# Mutating an antibody Fv against a helical face of an EthD domain protein

The surface covered by this antibody Fv was a helical face of a bacterial EthD domain-containing protein. One stretch of it presented a phenylalanine and a proline among mostly acidic side chains. The other was rich in lysines, with a methionine, another phenylalanine and further acids between them.

Target: MFTMMTVIRKKPEITTEDFRRFMEFDYGPTYVGLPETREYIQHYLSDVMTDGAELPIDAIVKISFDSKEEMMKALQADSYKKAAKMREEFMRETSVGIHSAVVDKTLRLV

Starting Fv: VH: QVQLQQSGPELVKPGASVKISCKASGYSLSLFSMSWVKQRPGEGPEWIGRIDHFEDKISSTGKFKDKATLTADKSSNTAYIHLSSLTSEDSAVYFCARVTGSELILYWGQGTTLTVSS VL: DIQMTQSPASLSASVGEAVTITCRLSENTKNNLAWYQQKQGKSPQLLVYRASNLLEGVPSRFSGSGSGTQFSLKINSLQPEDFGTYYCQHTSKDPFTFGGGTKLEIK

Co-folded model of the target and the binder:
């Protein structure tokens, strides 16, 4: 299982309501529709305990594939290319908006 | 904010044509599908067709295939429906509606009343 | 085209009552059915999608159920703002047809 987590910050001119509708009904289907996708979860967030050091995170997305090779295959799909253009319109640029990381380990302590 | 602003009411004679506009704001028209819906008084909504500019695809019901032409102008972020050979059966409210990737409608225009009067 | 039959066509009920509206389809759509509410002079507004999921902000007194060819919308305790017309729509394939509607009036 190859799992990635992506931190997403919306563009400031987009309302939280419109962003969440976009994420669920337009953006999510571009990944859920990929035959390689094994798990896809969106977490919508509100800040609670920040010291003001960072811009608010609007969503964290978890996606899983059988392997890195299957993920690389999925990136060639037209629906992923559509998702990429949607990111440009709705999300802040990668330097401040989108950060993707591989999940090396998940540990449940309760 | 996502908004769909339609052109104003139309009063036309039988046999004429009309073009109704739907200006999108708060998003790029070219990334999403737009549907058009007809509703006569006291009746349910009737799906006319859909245009998807990202895939360059148009679909419509057979009933509207020769009646309605769906277009868009990406530079003005505006969708259009062109209705031809108008009859009293075409008198209705026409809505534009942004269709999600999940085939749902979350954003509607305010509607355009078309009256075809002999 | 998928034929959509809503029943009843009209319904009178009192505030606080429970009502159920049904939608029958000519083809199996699995859970690809949505419910809309329309107030006089307004555009339809989405309430329920994929048969049973409430759009965020829709009161929990609304519930959708069903699958395949038969679906229901239930309102458990009617409020004054719930009167209007309700439409089902399938979201399975083009054309995405609507039901004929159910007009819900105050008794």
């Amino acid at each position: 299982m190859f799992t990635m987590m992506t931190v997403i910050r919306k563009k400031p001119e987009i309302t939280t309501e419109d962003f969440r509708r976009f994420m669920e009904f337009d953006y999510g289907p571009t990944y859920v529709g990929l035959p390689e996708t094994r798990e896809y979860i969106q977490h919508y967030l509100s800040d609670v305990m920040t010291d003001g050091a960072e811009l608010p995170i609007d969503a964290i997305v978890k996606i899983s594939f059988d392997s890195k090779e299957e993920m690389m295959k999925a990136l060639q799909a037209d629906s992923y290319k559509k998702a990429a253009k949607m990111r440009e319109e709705f999300m802040r640029e990668t330097s401040v908006g989108i950060h993707s990381a591989v999940v090396d380990k998940t540990l449940r302590l309760v | 904010q996502v908004q769909l602003q339609q052109s104003g009411p139309e009063l036309v004679k039988p046999g004429a044509s009309v073009k109704i506009s739907c200006k999108a704001s708060g998003y790029s028209l070219s990334l999403f599908s737009m549907s058009w819906v007809k509703q006569r008084p006291g009746e349910g909504p009737e799906w006319i067709g859909r245009i998807d500019h990202f895939e360059d695809k148009i679909s419509s019901t057979g009933k509207f295939k020769d009646k309605a032409t769906l277009t868009a102008d990406k530079s003005s972020n505006t969708a259009y429906i062109h209705l031809s050979s108008l009859t009293s059966e075409d008198s209705a409210v026409y809505f534009c509606a942004r269709v999600t990737g999940s085939e749902l409608i979350l954003y509607w225009g305010q509607g355009t009343t078309l009256t075809v009067s002999s | 085209d998928i034929q959509m039959t809503q029943s009843p066509a009209s319904l009178s009920a009192s505030v606080g009552e429970a009502v159920t509206i049904t939608c029958r389809l000519s083809e199996n759509t699995k859970n690809n059915l949505a419910w809309y509410q329309q107030k006089q002079g307004k555009s339809p507004q989405l309430l329920v999608y994929r048969a049973s999921n409430l759009l965020e902000g829709v009161p929990s007194r609304f519930s959708g159920s069903g699958s395949g060819t038969q679906f229901s919308l239930k309102i458990n305790s009617l409020q004054p703002e719930d009167f209007g017309t309700y439409y089902c729509q399938h979201t399975s394939k083009d054309p995405f047809t609507f039901g004929g509607g159910t007009k819900l009036e105050i008794k």

All structures and binding outcomes here were computed, and nothing was measured in an assay. Binder residues carry H: for the heavy chain or L: for the light chain, and target residues have no prefix. Numbering is sequential along each chain and follows no antibody scheme.

In the starting model, CDR-H3 lay against F25 and D26, with the light chain alongside at E24 and F25. CDR-H1 and CDR-H2 reached the stretch from K82 to F90. Each design was made from the best one so far, called the reference, and compared with it.

## 1. H:G101E

In silico, the affinity of the H:G101E variant, altered in CDR-H3, improved over the starting Fv. The glycine had used its backbone to hydrogen bond with D26 and with the backbone of F25. Glutamate kept those bonds, laid its side chain along D26 and P29, and formed a salt bridge with K82. The gain probably came from linking both stretches of the site while preserving the loop's backbone contacts. This design became the reference.

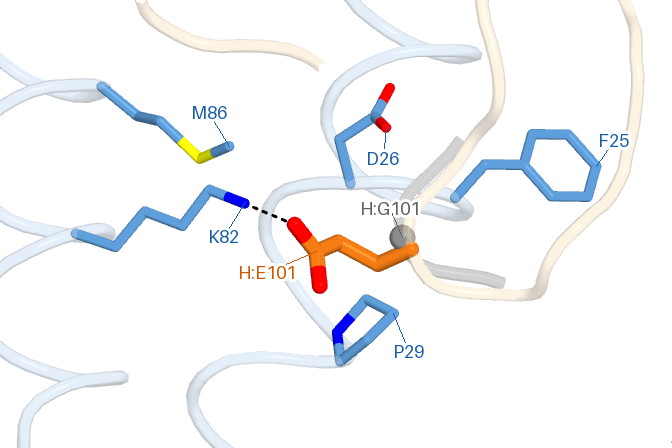
H:G101E with the old side chain in gray, the new one in orange, and target residues F25, D26, P29, K82 and M86 in blue. Each close-up shows one of several predicted models, with close polar atoms joined by dashes; some don't hold up in repeat predictions, and the text doesn't count them.

## 2. H:L29I

H:L29I exchanged one aliphatic residue for another in CDR-H1, and variant and reference were predicted to bind about the same. Neither side chain made steady contact with the target, so moving the branch point presumably changed little at the interface. The leucine stayed.

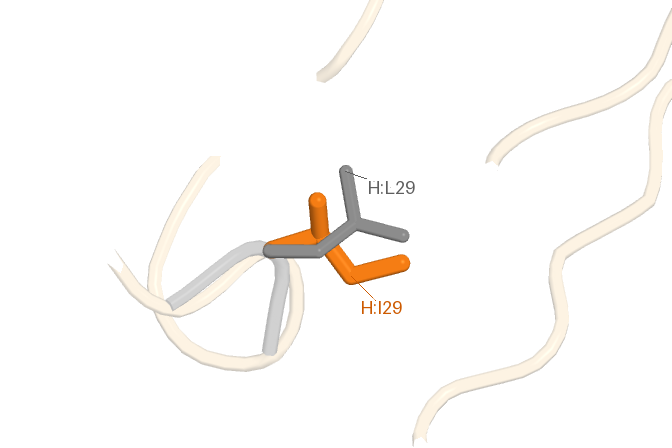
H:L29I, with no target residue near enough to be drawn.

## 3. H:F54W

With H:F54W in CDR-H2, the binder's modelled hold on the target was stronger. Phenylalanine had rested against K82 and K85. Tryptophan did the same, extended to K81 and hydrogen bonded with D78. Lysines offer long aliphatic stems to a flat ring, and an indole brings both a broader face and an NH donor, which may explain the advantage. The mutation was carried forward with H:G101E.

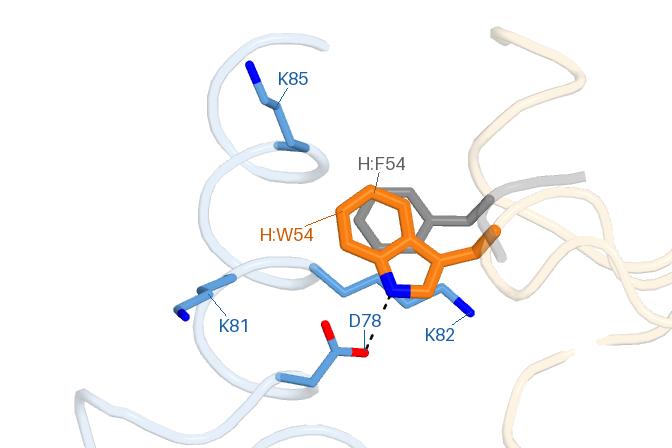
H:F54W beside target residues D78, K81, K82 and K85.

## 4. H:W54E + H:E55D + H:S102M

Versus the reference, H:W54E + H:E55D + H:S102M was predicted to bind about equally well. In CDR-H2, H:E54 gave up all of the tryptophan's contacts, and neither acid at H:55 engaged the target steadily. In CDR-H3, methionine lost the serine's additional hydrogen bond to the F25 backbone, but kept the main-chain pairing and packing there and reached P29. Nearby, H:L31 and H:E101 each lost some contact with K82.

A gain at H:102 could have offset a loss at H:54, but the combined result could not separate them. The reference was unchanged.

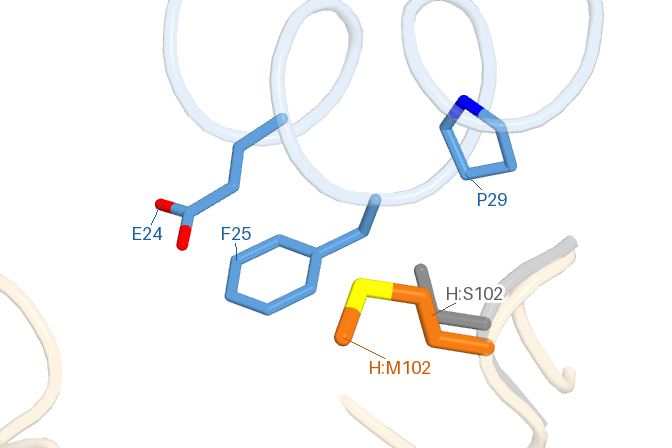
H:S102M beside target residues E24, F25 and P29.

## 5. H:L31I + H:R98T + H:E101G

Computed affinity declined relative to the reference with H:L31I + H:R98T + H:E101G. In CDR-H3, threonine removed the salt bridge from H:R98 to D26, and the return to glycine removed the bridge to K82 along with the glutamate's packing. In CDR-H1, isoleucine still touched K85, M86 and E89, although it lacked the leucine's backbone hydrogen bond to K82.

Design 1 had already favored glutamate over glycine, so that reversal likely contributed. The share of the other mutations was unresolved, and none was kept.

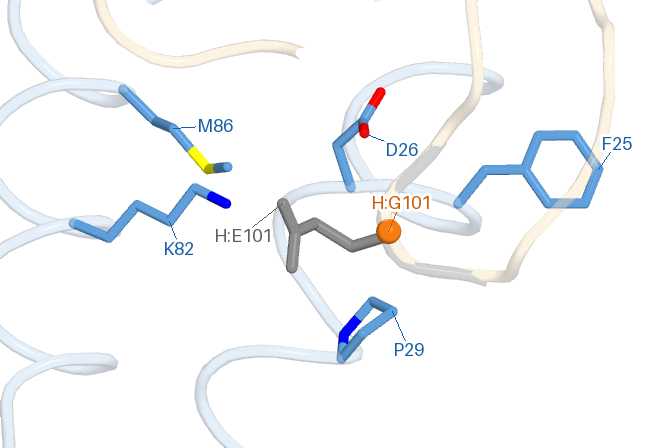
H:E101G among target residues F25, D26, P29, K82 and M86.

## 6. H:E55D

Set against the reference, the variant with only H:E55D in CDR-H2 was predicted to bind far more weakly. Neither acid had a steady partner on the target. Elsewhere, H:L31 lost its hold on K82 and M86 and H:V2 its packing with D18, while H:F32 gained F22 and L:R50 bridged to E24.

These scattered shifts did not explain so large a drop, particularly as the same mutation had been tolerated in design 4. Its effect may have depended on the neighboring residues. The glutamate was retained.

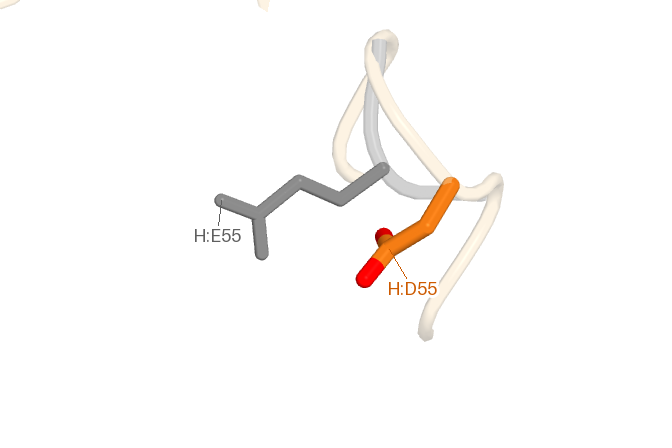
H:E55D, with no target residue close enough to appear.

## 7. L:L55R

In the L:L55R variant, altered in CDR-L2, the predicted hold on the target was weaker. The leucine had been part of the nonpolar cover over F25. Arginine abandoned that contact and brought its positive charge close to R21. Although this stretch was mostly acidic, the local neighbor was basic, and repulsion probably added to the cost of the lost packing. The mutation was dropped.

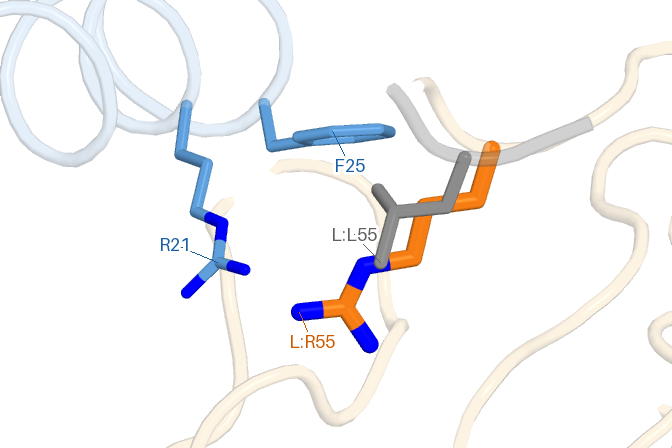
L:L55R next to target residues R21 and F25.

## 8. H:T100W

Versus the reference, H:T100W in CDR-H3 was predicted to bind far worse. Threonine had sat against F25 and D26, immediately before the residues that paired with the F25 backbone. The tryptophan variant could not be placed on the target with confidence, so its contacts could not be read. An indole may simply have been too large for that spot. Threonine remained.

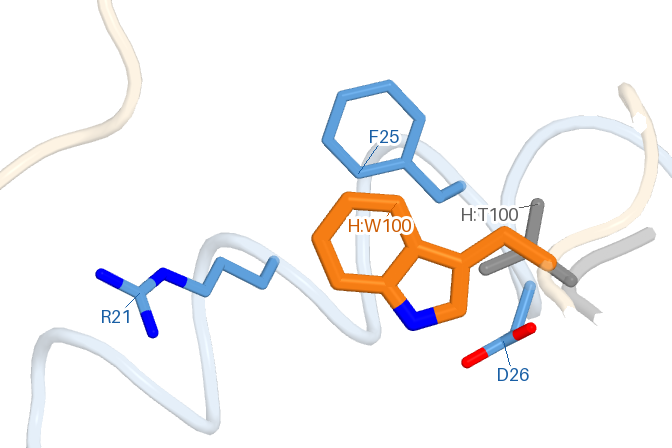
H:T100W with target residues R21, F25 and D26.

## 9. L:Y49Q

In silico, the framework mutation L:Y49Q lowered affinity relative to the reference. Like tyrosine, glutamine hydrogen bonded with E24 and touched F25, and the only contact lost was between H:L31 and M86. The contacts therefore explained little, though a flexible amide may support F25 less well than an aromatic ring does. The tyrosine was kept.

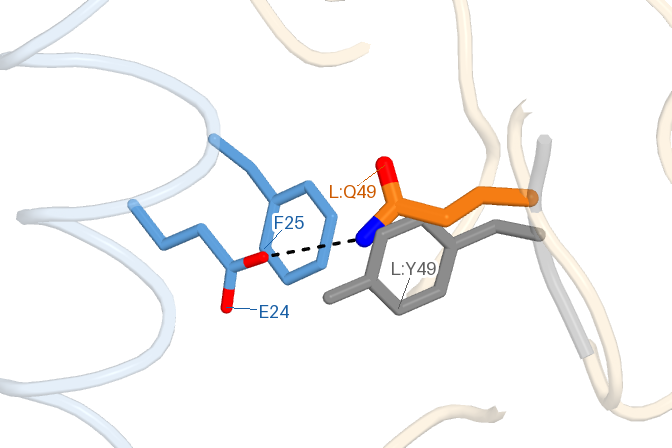
L:Y49Q next to target residues E24 and F25.

## 10. H:L31D

Compared with the reference, the CDR-H1 variant H:L31D was expected to bind much more weakly. Leucine had lain against K85, M86 and E89, with its backbone bonded to K82. Aspartate traded all this for a salt bridge with K85 and a position close to the like charge of E89. H:F32 also lost M86, and H:W54 lost its bond to D78. The new ion pair apparently could not repay the lost packing and the repulsion, and the design was set aside.

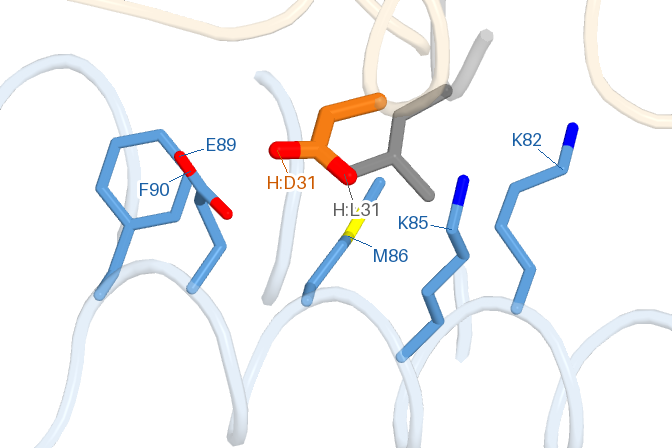
H:L31D among target residues K82, K85, M86, E89 and F90.

## 11. H:L31H

With H:L31H at the same position, the computed hold on the target was far weaker. Histidine hydrogen bonded with E89 but reproduced none of the leucine's packing, and the bond from H:W54 to D78 disappeared again. Since histidine carries no negative charge, repulsion from E89 could not account for both results. The loss of nonpolar contact around M86 was the likelier common cause. Leucine stayed in place.

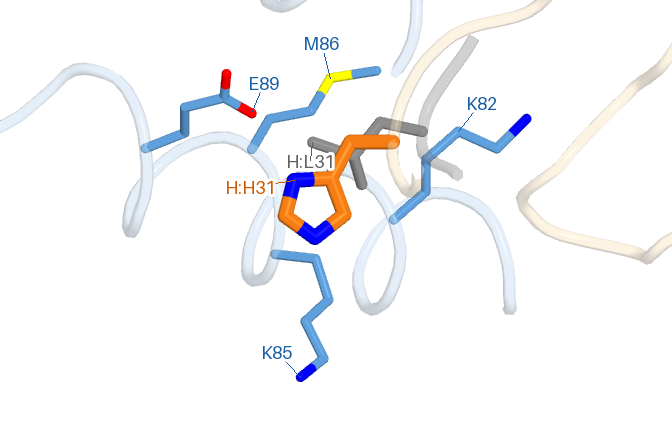
H:L31H among target residues K82, K85, M86 and E89.

## 12. H:T100I

Against the reference, H:T100I in CDR-H3 bound far worse in the prediction. As with tryptophan, no reliable placement emerged to compare with the threonine's fit against F25 and D26. Isoleucine is beta-branched like threonine and only modestly larger, which suggested either a very tight space or a role for the hydroxyl in shaping the loop. The mutation was discarded.

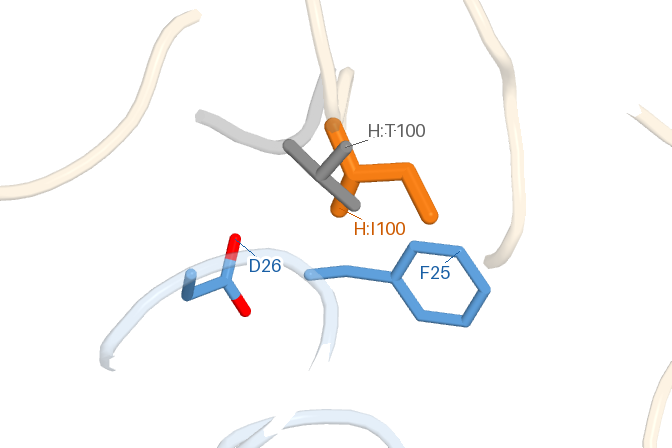
H:T100I with target residues F25 and D26.

## 13. H:Y107A

Predicted affinity fell steeply with H:Y107A, at the end of CDR-H3. The tyrosine had hydrogen bonded with D18 and leaned on both D18 and R21, whereas alanine reached neither. H:V2 also let go of D18, and at K82 a salt bridge from H:D52 appeared as the backbone bond from H:L31 vanished. The ring may have steadied this edge of the interface and with it the seating of the Fv. The reference kept its tyrosine.

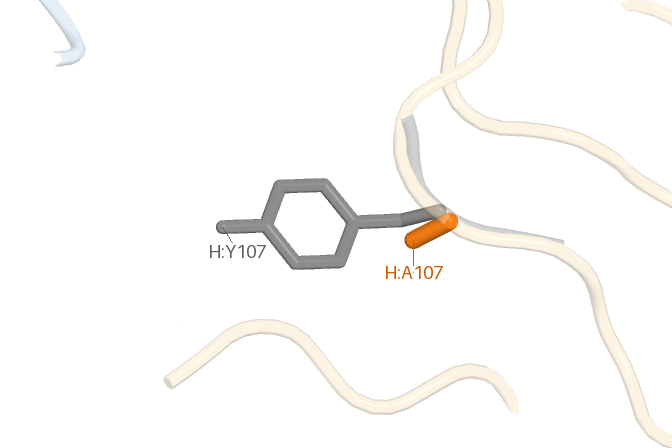
H:Y107A with the old binder laid onto the new pose and no target residue near enough to be drawn.

## 14. H:L31F

The H:L31F variant, with an aromatic ring in CDR-H1, was modelled as a weaker binder than the reference. Phenylalanine preserved the contacts with K85, M86 and E89, but the backbone bond to K82 went, as did the packing of H:E101 against that lysine. The penalty was smaller than for aspartate or histidine, consistent with a patch that preferred a nonpolar residue and accommodated leucine's shape better. It was not carried forward.

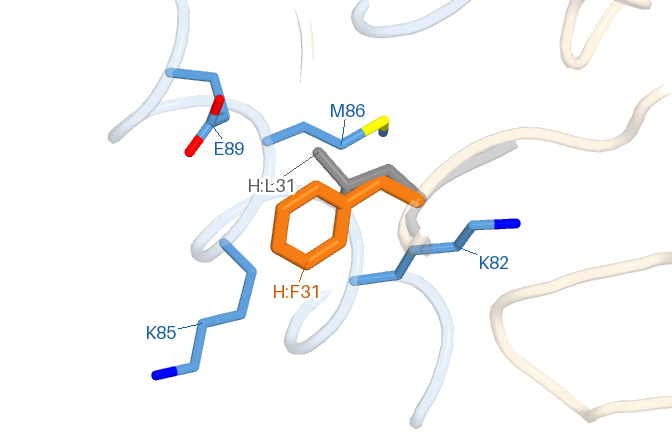
H:L31F facing target residues K82, K85, M86 and E89.

## 15. H:S33D + H:S102M + H:I105L

In the H:S33D + H:S102M + H:I105L variant, the predicted hold on the target was stronger. Neither H:33 in CDR-H1 nor H:105 in CDR-H3 touched the target steadily, before or after. Methionine at H:102 gave up the serine's extra hydrogen bond, kept the main-chain pairing with F25, and spread across E24, F25 and P29. H:E101 gained T30, while H:V2 lost D18 and H:F32 lost F90.

The methionine's wider coverage was the most visible explanation, but it was never tested alone, and the other mutations could have acted through loop conformation. All three entered the new reference.

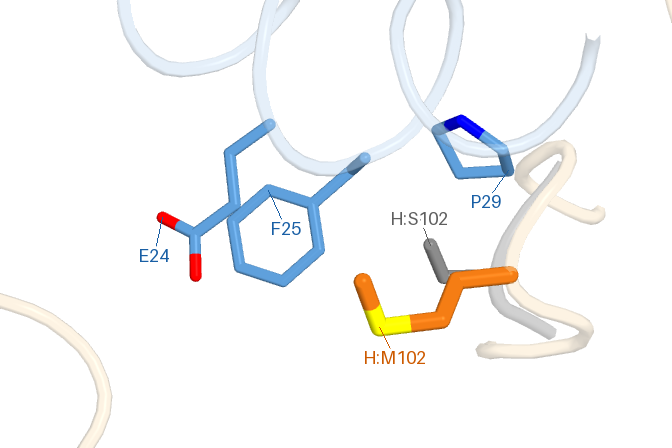
H:S102M with target residues E24, F25 and P29.

## 16. H:F32R

Versus this reference, H:F32R in CDR-H1 was computed to bind worse. Phenylalanine had rested against D26 and M86. Arginine kept M86 and formed salt bridges with D26 and E89, but K82 lost its bond to the H:L31 backbone and its packing with H:E101. Partly burying a charge is costly, and D26 already had a partner in H:R98, so the new bridges may have been worth less than the ring. Phenylalanine was retained.

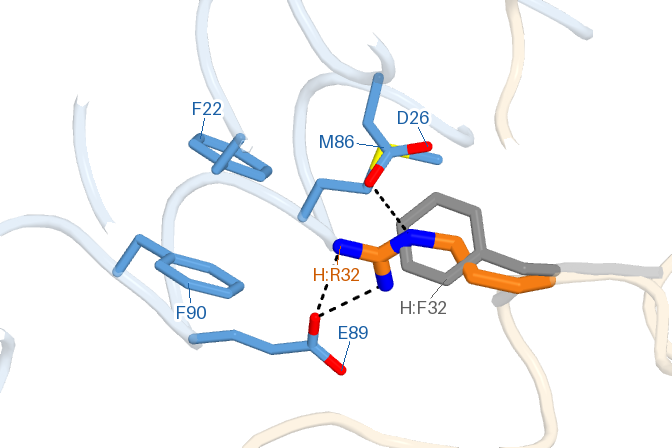
H:F32R among target residues F22, D26, M86, E89 and F90.

## 17. L:Y49I

In silico, the affinity of the framework variant L:Y49I declined sharply relative to the reference. Isoleucine still touched F25 but could not hydrogen bond with E24, and H:M102 lost E24 as well. Contacts gained elsewhere with D18, R21 and F90 did not compensate. Glutamine, which kept the E24 bond, had cost less, suggesting that this bond mattered, although that comparison used an earlier reference. The tyrosine stayed.

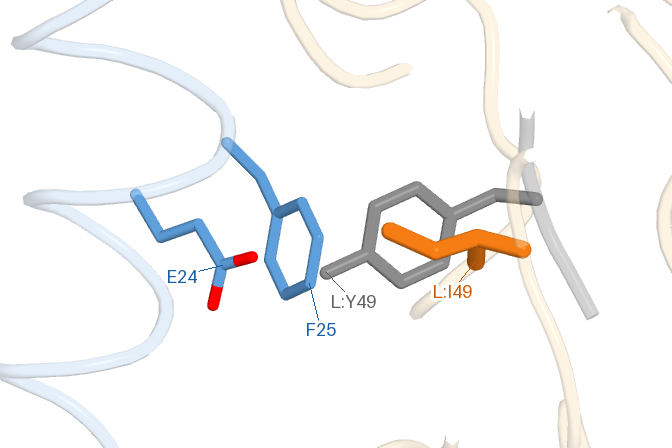
L:Y49I beside target residues E24 and F25.

## The final design

The best overall was design 15, which carried H:S33D + H:F54W + H:G101E + H:S102M + H:I105L and an unchanged light chain. It was predicted to bind far better than the starting Fv, and its interface was modelled with confidence.

Final Fv: VH: QVQLQQSGPELVKPGASVKISCKASGYSLSLFDMSWVKQRPGEGPEWIGRIDHWEDKISSTGKFKDKATLTADKSSNTAYIHLSSLTSEDSAVYFCARVTEMELLLYWGQGTTLTVSS VL: DIQMTQSPASLSASVGEAVTITCRLSENTKNNLAWYQQKQGKSPQLLVYRASNLLEGVPSRFSGSGSGTQFSLKINSLQPEDFGTYYCQHTSKDPFTFGGGTKLEIK

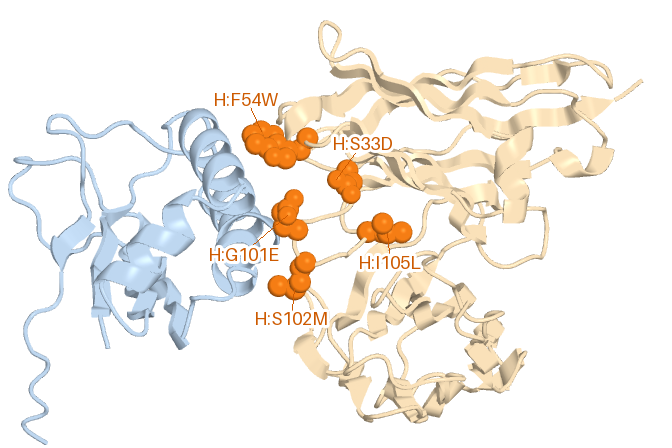
The whole final complex, with the target in pale blue, the binder in pale orange and the side chains that differ from the start as orange spheres.

## What this target wanted from a binder

The predictions favored an interface built around F25, enclosed by H:T100, H:M102, H:L104, H:L106, L:Y49 and L:L55, with its backbone paired to CDR-H3. They preferred a small threonine at H:100, a nonpolar residue at L:55, and at L:49 a ring that could also hydrogen bond with E24. H:R98 paired with D26, and glutamate at H:101 reached across to K82. Methionine at H:102 was favored only as part of a combination.

On the lysine-rich stretch, the models favored leucine at H:31, phenylalanine at H:32 against M86, and tryptophan at H:54 lying on the lysines and bonding with D78. They also supported keeping H:E55, for unclear reasons, and H:Y107, although it made no steady contact in the final model.

The predictions argued against enlarging H:100, placing a positive charge near R21, and trading the nonpolar side chains at H:31 or H:32 for polar ones, even when a new salt bridge or hydrogen bond resulted. The single mutations that improved predicted binding kept the contacts their position already made and added to them.